# Lab notes: a helical minibinder against the ribonuclease VapC

## The target and its site

The target is the ribonuclease VapC from Aquibium; the sequence used here may be one domain of it. VapC proteins are known as the toxin halves of bacterial toxin–antitoxin pairs.

Target sequence: MELVADTSAFVAIYRNEEAAGPCAQALARATRIFIPASCRVEAALLRRPGNDFFEWFRRFTSIPAYGSADLTEGVIDAATTAARFYGKGSGHPARLNFGDCLVYAVAKQRDLPLLFVGDDFVHTDITPALSLET

No laboratory measurements inform these notes: the structures and the effects on binding are all computational predictions.

The site is mostly helical. Target residues Ala20, Ala24, Leu27 and Ala28 form a small-residue, largely nonpolar surface, with Trp56, Arg59 and Phe60 nearby. Tyr14 and Asn16 add polar groups, and a loop through Ser62, Ile63, Pro64 and Ala65 supplies another contact area.

The starting binder is a minibinder of 93 residues: DEGIEKLYEEVIKIMTAAYLPVFLAEGELRQDREEGKDDEEELEAKEKFLDEFEEKLDDLRERFEEIKENGGDEEELEELLEDFKELRREFYQ

Modelled complex:
């Protein structure tokens, strides 16, 4: 099984949140994990004095099962469509922010489930990777 | 060759599975420190164990990259696969 992983899954593991175990299990069962290129920038922006999340994230995602998913023209087109339909200001309850639209578009363009934690994508048509766990 | 491609996939899967418990344990350790739990000596011992364990995994990963650069030898990949499995078992001991 292949999947796309949102930054929130790695944050959950890093912080030992309730979803850490389920996220790790989904990652261990996957044959390939695609990281949207925008998530690598987001990980750098989450760095704060006293945490090493960005350095940890780079170690974690350096393992060969992990690959970068580029923000191609097709992804950008899908992201602009997602922004119009699901974005903040659209009236839709999904209320996707800038980064969410890009992550959504990567998953949709590849037709893959998305591994995420929290409510950001639950009102979209994305297949949650955690819903596939048995 | 499809046989060797399957071995590459198996090594990648076990490698991922072997690293994940280390990263999960790092998260637990980080939480324990933030909460002020436990004896500092115990926390430092756990950290040292995880660091040393990850170094062993990194050594096996380097062997994987060498095998790939040298054209991929099935016997070397099979041996590496077993080494990852054994190291993973050691973590839970």
């Amino acid at each position: 099984m292949e999947l796309v992983a949102d930054t929130s899954a790695f944050v959950a593991i890093y912080r030992n949140e309730e979803a850490a175990g389920p996220c790790a299990q989904a990652l261990a069962r996957a044959t390939r994990i695609f990281i949207p290129a925008s998530c690598r920038v987001e990980a750098a922006l989450l760095r704060r004095p006293g945490n090493d999340f960005f350095e940890w994230f780079r170690r974690f995602t350096s393992i060969p099962a992990y690959g970068s998913a580029d923000l191609t023209e097709g992804v950008i087109d899908a992201a602009t469509t997602a922004a119009r339909f699901y974005g903040k200001g659209s009236g839709h309850p999904a209320r996707l922010n800038f980064g969410d639209c890009l992550v959504y578009a990567v998953a949709k363009q590849r037709d893959l489930p998305l591994l995420f934690v929290g409510d950001d994508f639950v009102h979209t048509d994305i297949t949650p990777a955690l819903s596939l766990e048995t | 060759d499809e046989g060797i491609e399957k071995l590459y996939e198996e090594v990648i899967k076990i490698m991922t599975a072997a690293y994940l418990p280390v990263f999960l344990a790092e998260g637990e350790l980080r939480q324990d420190r933030e909460e002020g739990k436990d004896d500092e000596e115990e926390l430092e011992a756990k950290e040292k164990f995880l660091d040393e364990f990850e170094e062993k995994l990194d050594d096996l990963r380097e062997r994987f990259e060498e095998i790939k650069e040298n054209g991929g030898d099935e016997e070397e990949l099979e041996e590496l696969l077993e080494d990852f499995k054994e190291l993973r078992r050691e973590f839970y001991q």

Two of its helices meet the target. Helix 1 provides most of the contacts, including Met15, Leu20, Phe23, Leu24 and Arg30. Helix 2 adds Glu54, which forms a salt bridge with target Arg59, along with Arg61 and Phe64. Each trial below changes the current lead, which at first is this starting design.

## The Trp56–Phe60 patch and the middle of helix 1

Trial 1 makes the substitution Phe23Ile in helix 1. It underperforms the current lead in silico. Phe23 lies against target Trp56, Arg59 and Phe60; Ile23 keeps Trp56 and Phe60 but loses Arg59. Binder Arg30 also comes close to target Arg59, and the repulsion between two positive charges may contribute to the drop. The starting design stays the lead.

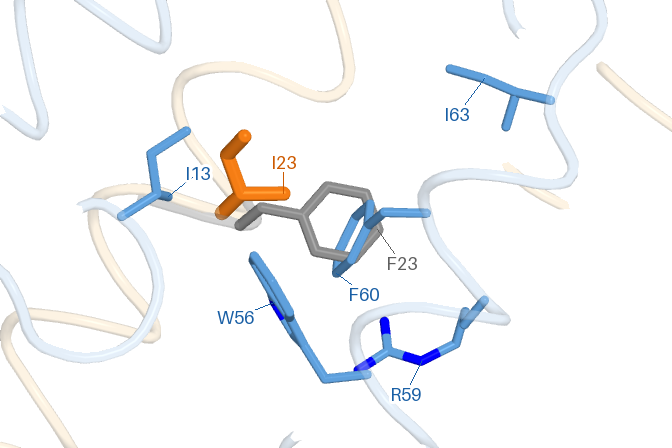
Close-up of Phe23Ile, with the old side chain in gray, the new one in orange and target residues Ile13, Trp56, Arg59, Phe60 and Ile63 in blue. Only one of the repeated predictions is pictured each time, with dashes for its possible hydrogen bonds; the text goes by what most predictions agree on, which may be fewer bonds.

Trial 2 makes the substitution Gly27Val, one helical turn further along. Predicted affinity decreases. Gly27 has only marginal contact with target Ile13, Tyr14 and Asn16, whereas Val27 sits firmly against Tyr14 and Trp56. Other contacts appear too, among them a hydrogen bond from Gln31 to the backbone of target Arg15. In exchange, Phe23 loses Trp56, Leu24 loses Ala20 and Met15 loses Ile63. A likely reading is that the added bulk displaces neighbors that were already well placed. The lead is unchanged.

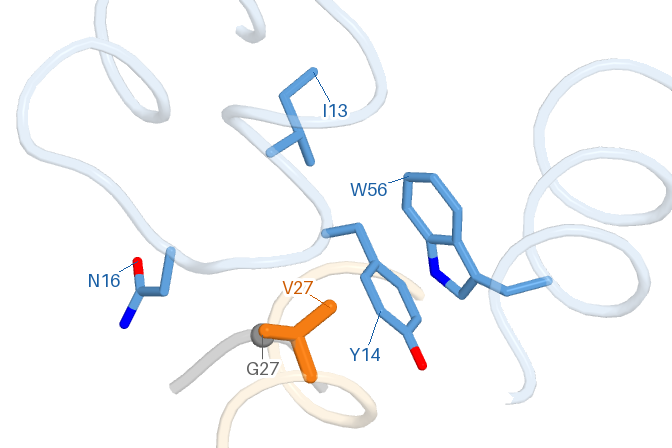
Close-up of Gly27Val with target residues Ile13, Tyr14, Asn16 and Trp56.

Trial 3 makes the substitution Leu24Pro. It comes out far behind in the prediction. Leu24 rests on target Ala20 and Ala24; Pro24 touches Asn16 instead, and the binder as a whole is predicted in a different pose. Proline lacks the backbone hydrogen that a helix normally uses, so a disturbed helix 1 is a reasonable inference. The starting design remains the lead.

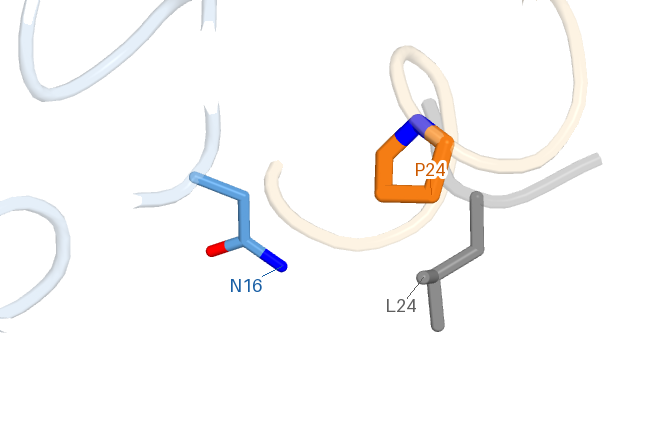
Close-up of Leu24Pro, the old binder laid onto the new pose, with target residue Asn16.

## The polar contacts at Tyr14 and Ser62

Trial 4 makes the substitution Arg30Asn, near the target's Tyr14. It is expected to reduce affinity severely. Arg30 lies along Tyr14 and its side chain hydrogen-bonds to that residue's backbone. Asn30 still lies against Tyr14 and forms a hydrogen bond with it, but no longer the one to the backbone. Elsewhere, Gln31 loses its hydrogen bond to target Asn16, while the backbone of Phe23 gains one to Trp56. Since Tyr14 stays in contact, the loss of arginine's length and positive charge may be what matters. The lead does not change.

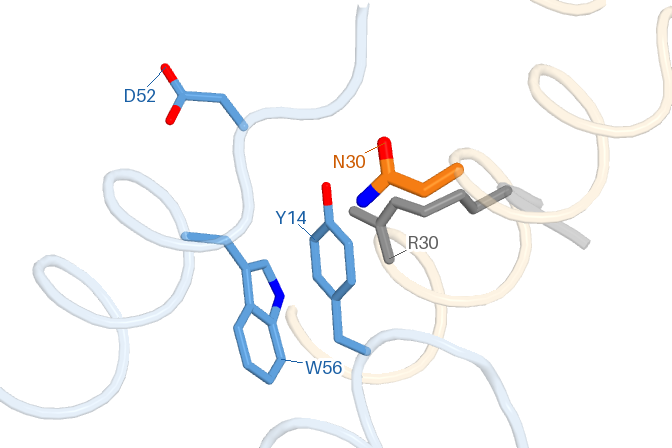
Close-up of Arg30Asn with target residues Tyr14, Asp52 and Trp56.

Trial 5 moves to helix 2 with the substitution Arg61Ile. Again the design falls far behind the lead in silico. Arg61 hydrogen-bonds to target Ser62; Ile61 does not, and has only a glancing contact with Pro64. Met15 also loses its contact with Ile63. The simplest inference is that a hydrocarbon side chain cannot replace the polar partner Ser62 had. The starting design is still the lead.

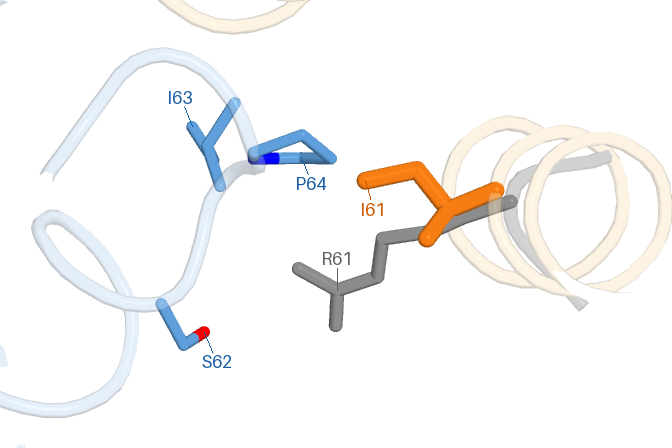
Close-up of Arg61Ile with target residues Ser62, Ile63 and Pro64.

## The Ala24–Ala28 surface

Trial 6 makes the substitution Leu20Val, on the face of helix 1 that meets the target's alanines. It outperforms the current lead in silico. Leu20 touches target Ala24, Leu27, Ala28 and Phe60; Val20 keeps all of these except Leu27. Several contacts elsewhere disappear: Met15 with Ile63, Phe64 with Pro64, and the packing of Glu54 against Arg59. Arg61 gains a hydrogen bond to the backbone of Ser62. A smaller side chain may suit this surface better, though the contact changes alone don't settle the matter. Leu20Val is carried forward, and the design containing it is the current lead.

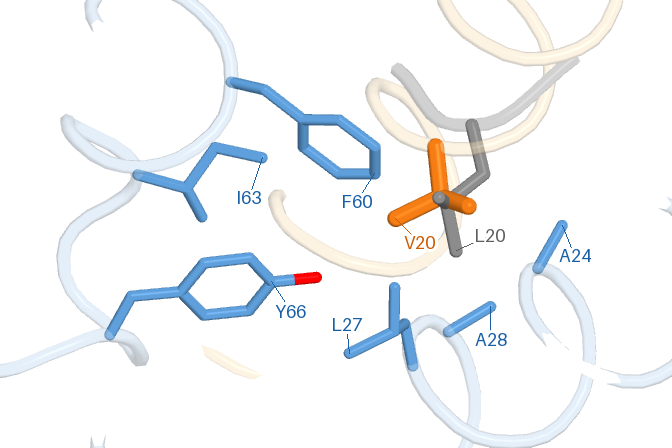
Close-up of Leu20Val with target residues Ala24, Leu27, Ala28, Phe60, Ile63 and Tyr66.

## The Asn16 edge and the outer positions

Trial 7 makes the substitution Glu28Gln in the Val20 design. Predicted affinity is essentially unchanged. Both side chains only brush target Asn16, so removing the negative charge here appears to matter little. The lead stays as it was.

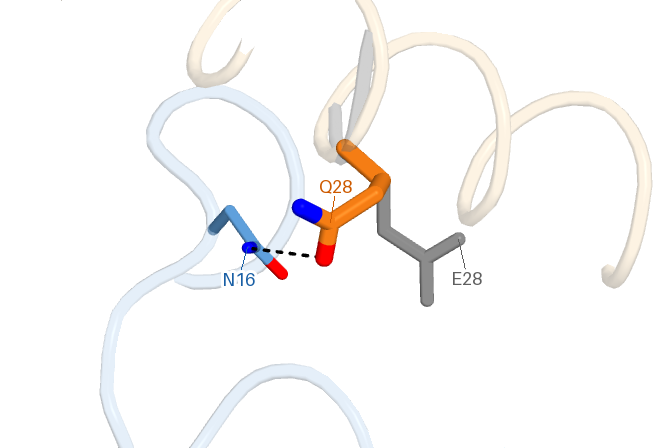
Close-up of Glu28Gln with target residue Asn16.

Trial 8 makes the substitution Gln31Ser, also facing Asn16. It comes out level with the lead in the prediction. Gln31 both hydrogen-bonds to target Asn16 and lies against it; the shorter Ser31 keeps only the second of these contacts. That hydrogen bond therefore seems to add little to the predicted affinity. Gln31 is retained.

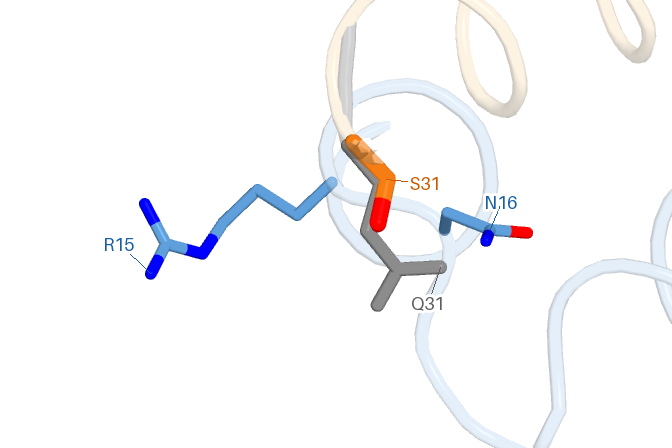
Close-up of Gln31Ser with target residues Arg15 and Asn16.

Trial 9 makes the substitution Gly3Met, near the start of helix 1. No meaningful difference from the lead is predicted. Neither residue holds a lasting contact with the target, which fits the neutral outcome. Gly3 stays.

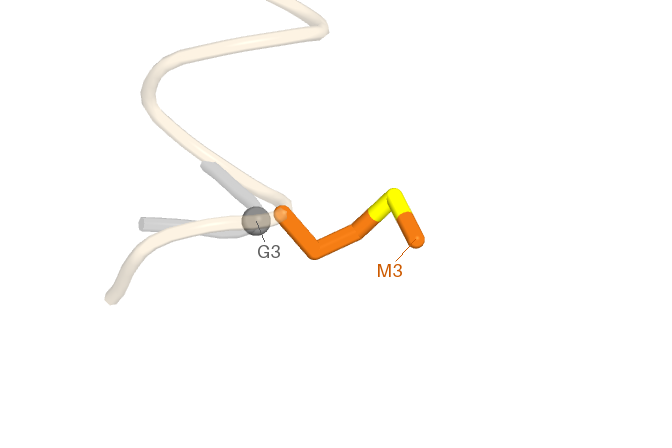
Close-up of Gly3Met, with no target residue close enough to be drawn.

Trial 10 returns to position 31 with the substitution Gln31Thr. It too matches the lead in silico. Thr31 gives up target Asn16 altogether, and its side chain hydrogen-bonds to the backbone of Arg15 instead. The new bond may offset the lost contacts, or this edge may simply carry little weight. Gln31 is retained again.

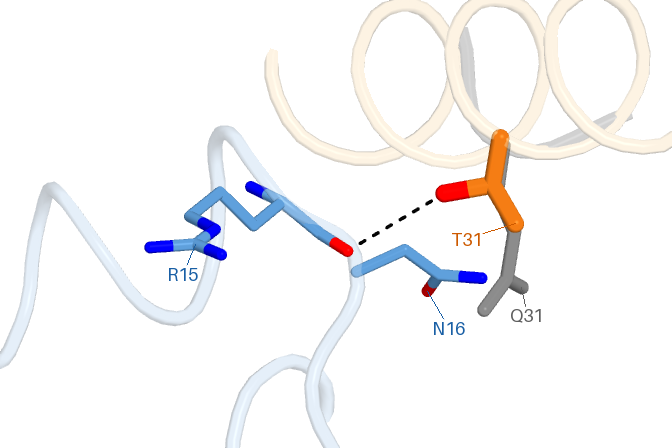
Close-up of Gln31Thr with target residues Arg15 and Asn16.

Trial 11 makes the substitution Glu65Arg in helix 2. The prediction barely moves. Glu65 grazes target Pro64, and Arg65 has no lasting contact at all. With so little contact at stake, even a reversal of charge seems to be tolerated. The Val20 design remains the lead.

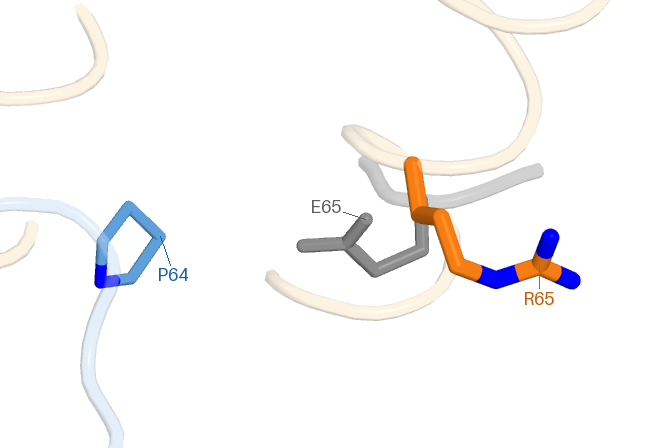
Close-up of Glu65Arg with target residue Pro64.

## Helix 1 revisited, from Phe23 to position 16

Trial 12 makes the substitution Phe23Gly, now alongside Val20. Predicted affinity holds about level with the lead. Phe23 covers Trp56, Arg59 and Phe60, while Gly23 has only faint contact with Ile13, Trp56 and Phe60. Arg30 also loses its salt bridge with target Asp52. Leu24 gains Gly21, and Arg61 exchanges Pro64 for Ile63. These contacts do not explain why so large a loss of side chain costs nothing in the prediction. Phe23 stays in the lead.

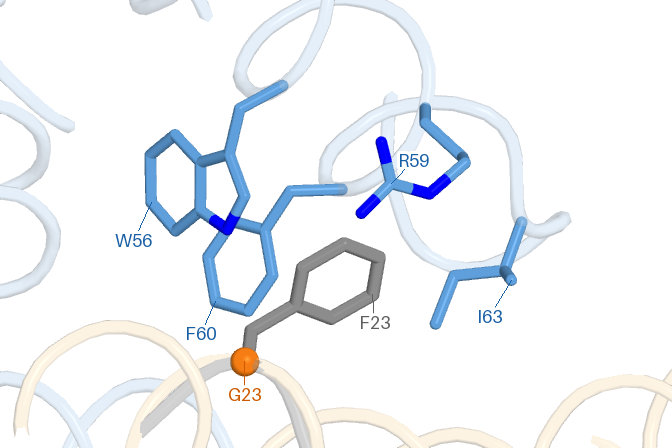
Close-up of Phe23Gly with target residues Trp56, Arg59, Phe60 and Ile63.

Trial 13 makes the substitution Met15Arg. It is expected to reduce affinity by a wide margin. Met15 sits on target Pro64, and so does Arg15, but Arg61 loses its hydrogen bonds to both the side chain and the backbone of Ser62. Placing a positive charge beside the nonpolar Ile63–Pro64 stretch is a plausible cause. Met15 is kept.

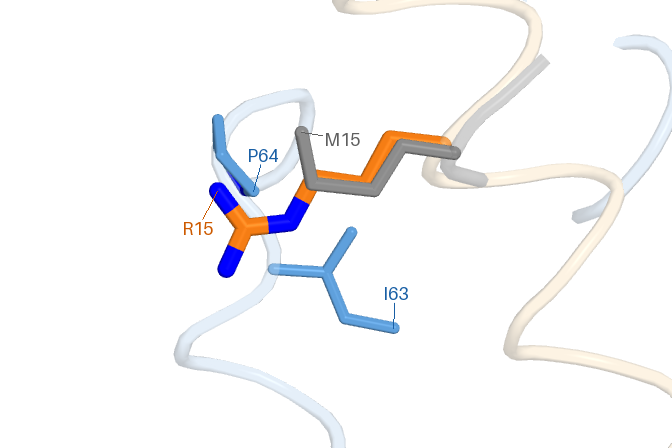
Close-up of Met15Arg with target residues Ile63 and Pro64.

Trial 14 makes the substitution Ala17Ser. The result is a tie with the lead in the prediction. Each side chain has only slight contact with target Ala28, and the small added hydroxyl seems to make no difference. Ala17 stays.

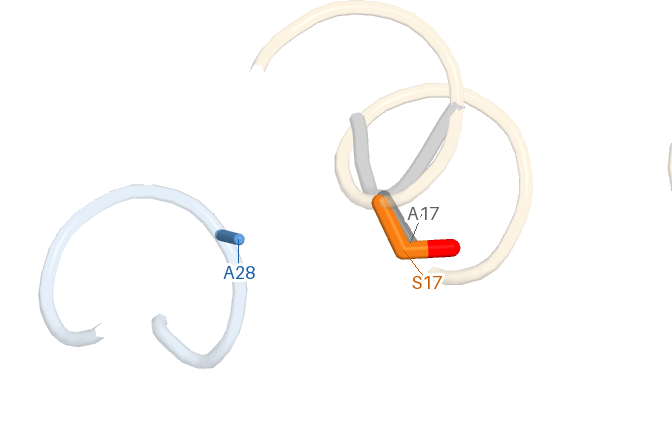
Close-up of Ala17Ser with target residue Ala28.

Trial 15 makes the substitution Leu24Trp. It performs on a par with the lead in silico. Leu24 rests on target Ala20 and Ala24; Trp24 keeps Ala24, loses Ala20 and reaches Gly21 and Gln25, while Phe64 regains Pro64. The surface appears to accommodate a large aromatic side chain here, without a predicted benefit. Leu24 is retained.

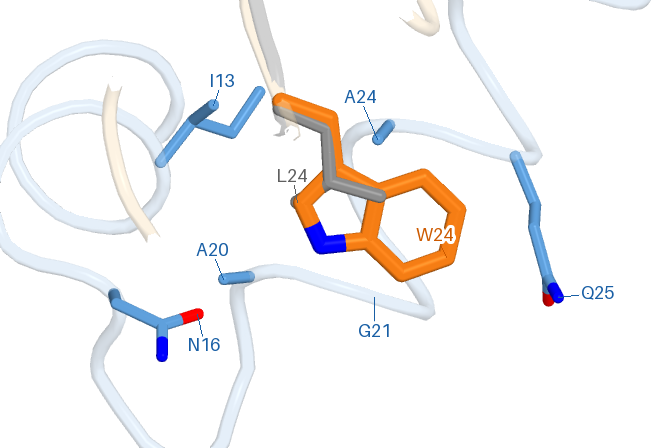
Close-up of Leu24Trp with target residues Ile13, Asn16, Ala20, Gly21, Ala24 and Gln25.

Trial 16 makes the substitution Thr16Asn in the binder. It comes out ahead of the lead in the prediction. Thr16 touches target Ala28, Ile63 and Ala65. Asn16 of the binder keeps Ala65, adds Tyr66, and hydrogen-bonds to both Tyr66 and the backbone of Leu27. These new polar contacts are the likely source of the gain. Thr16Asn joins Leu20Val in the lead.

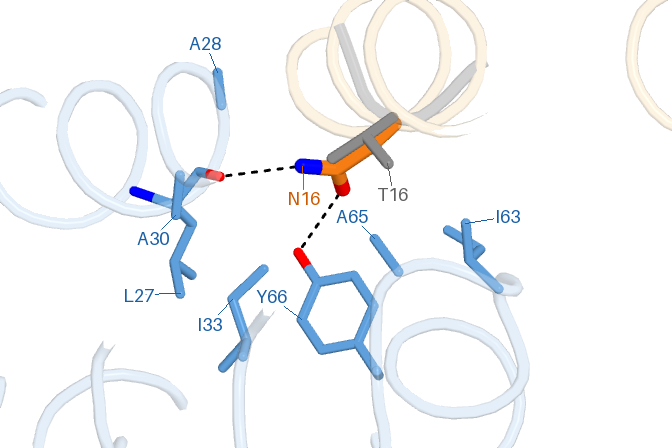
Close-up of Thr16Asn with target residues Leu27, Ala28, Ala30, Ile33, Ile63, Ala65 and Tyr66.

## The final design

The best design overall is the starting binder with Thr16Asn/Leu20Val. It is predicted to bind far better than the start, and its modelled interface is confident. Final sequence: DEGIEKLYEEVIKIMNAAYVPVFLAEGELRQDREEGKDDEEELEAKEKFLDEFEEKLDDLRERFEEIKENGGDEEELEELLEDFKELRREFYQ

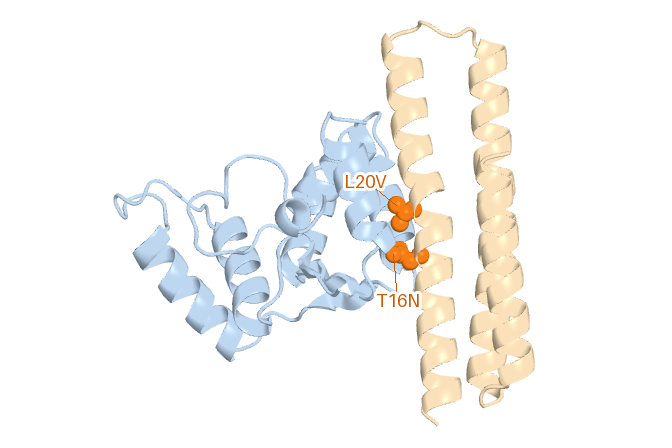
The whole final complex, with the target in pale blue, the binder in pale orange and the side chains that differ from the start as orange spheres.

## What this target wants from a binder

The predictions favor a helix whose nonpolar side chains match the target's small-residue surface, bordered by well-placed polar groups. At position 20, valine is preferred to leucine against Ala24, Ala28 and Phe60. At position 16, asparagine is preferred to threonine, probably because it can hydrogen-bond to Tyr66 and the Leu27 backbone.

Two arginines look important. Arg30 serves Tyr14 and, in the final model, Asp52; Arg61 serves Ser62. Replacing the first with asparagine or the second with isoleucine is predicted to be very costly, so long, positively charged side chains are the ones to keep. Near Ile63 and Pro64, the predictions favor uncharged Met15 over arginine.

Position 24 accepts leucine or tryptophan but not proline, which suggests that an intact helix matters more there than one exact side chain. Glycine at position 27 is better left without added bulk, at least as valine. Position 23 remains unclear: isoleucine was predicted to be worse in the starting design, yet glycine was neutral once Val20 was present. Phenylalanine is the safe choice, not a proven need.

Positions 3, 17, 28, 31 and 65 tolerate the substitutions tried, so they offer freedom for other design goals but little sign of improved affinity. Ile12, Tyr19, Glu26 and Glu54 also contact the target in the final model, but they were never varied, so their importance remains open.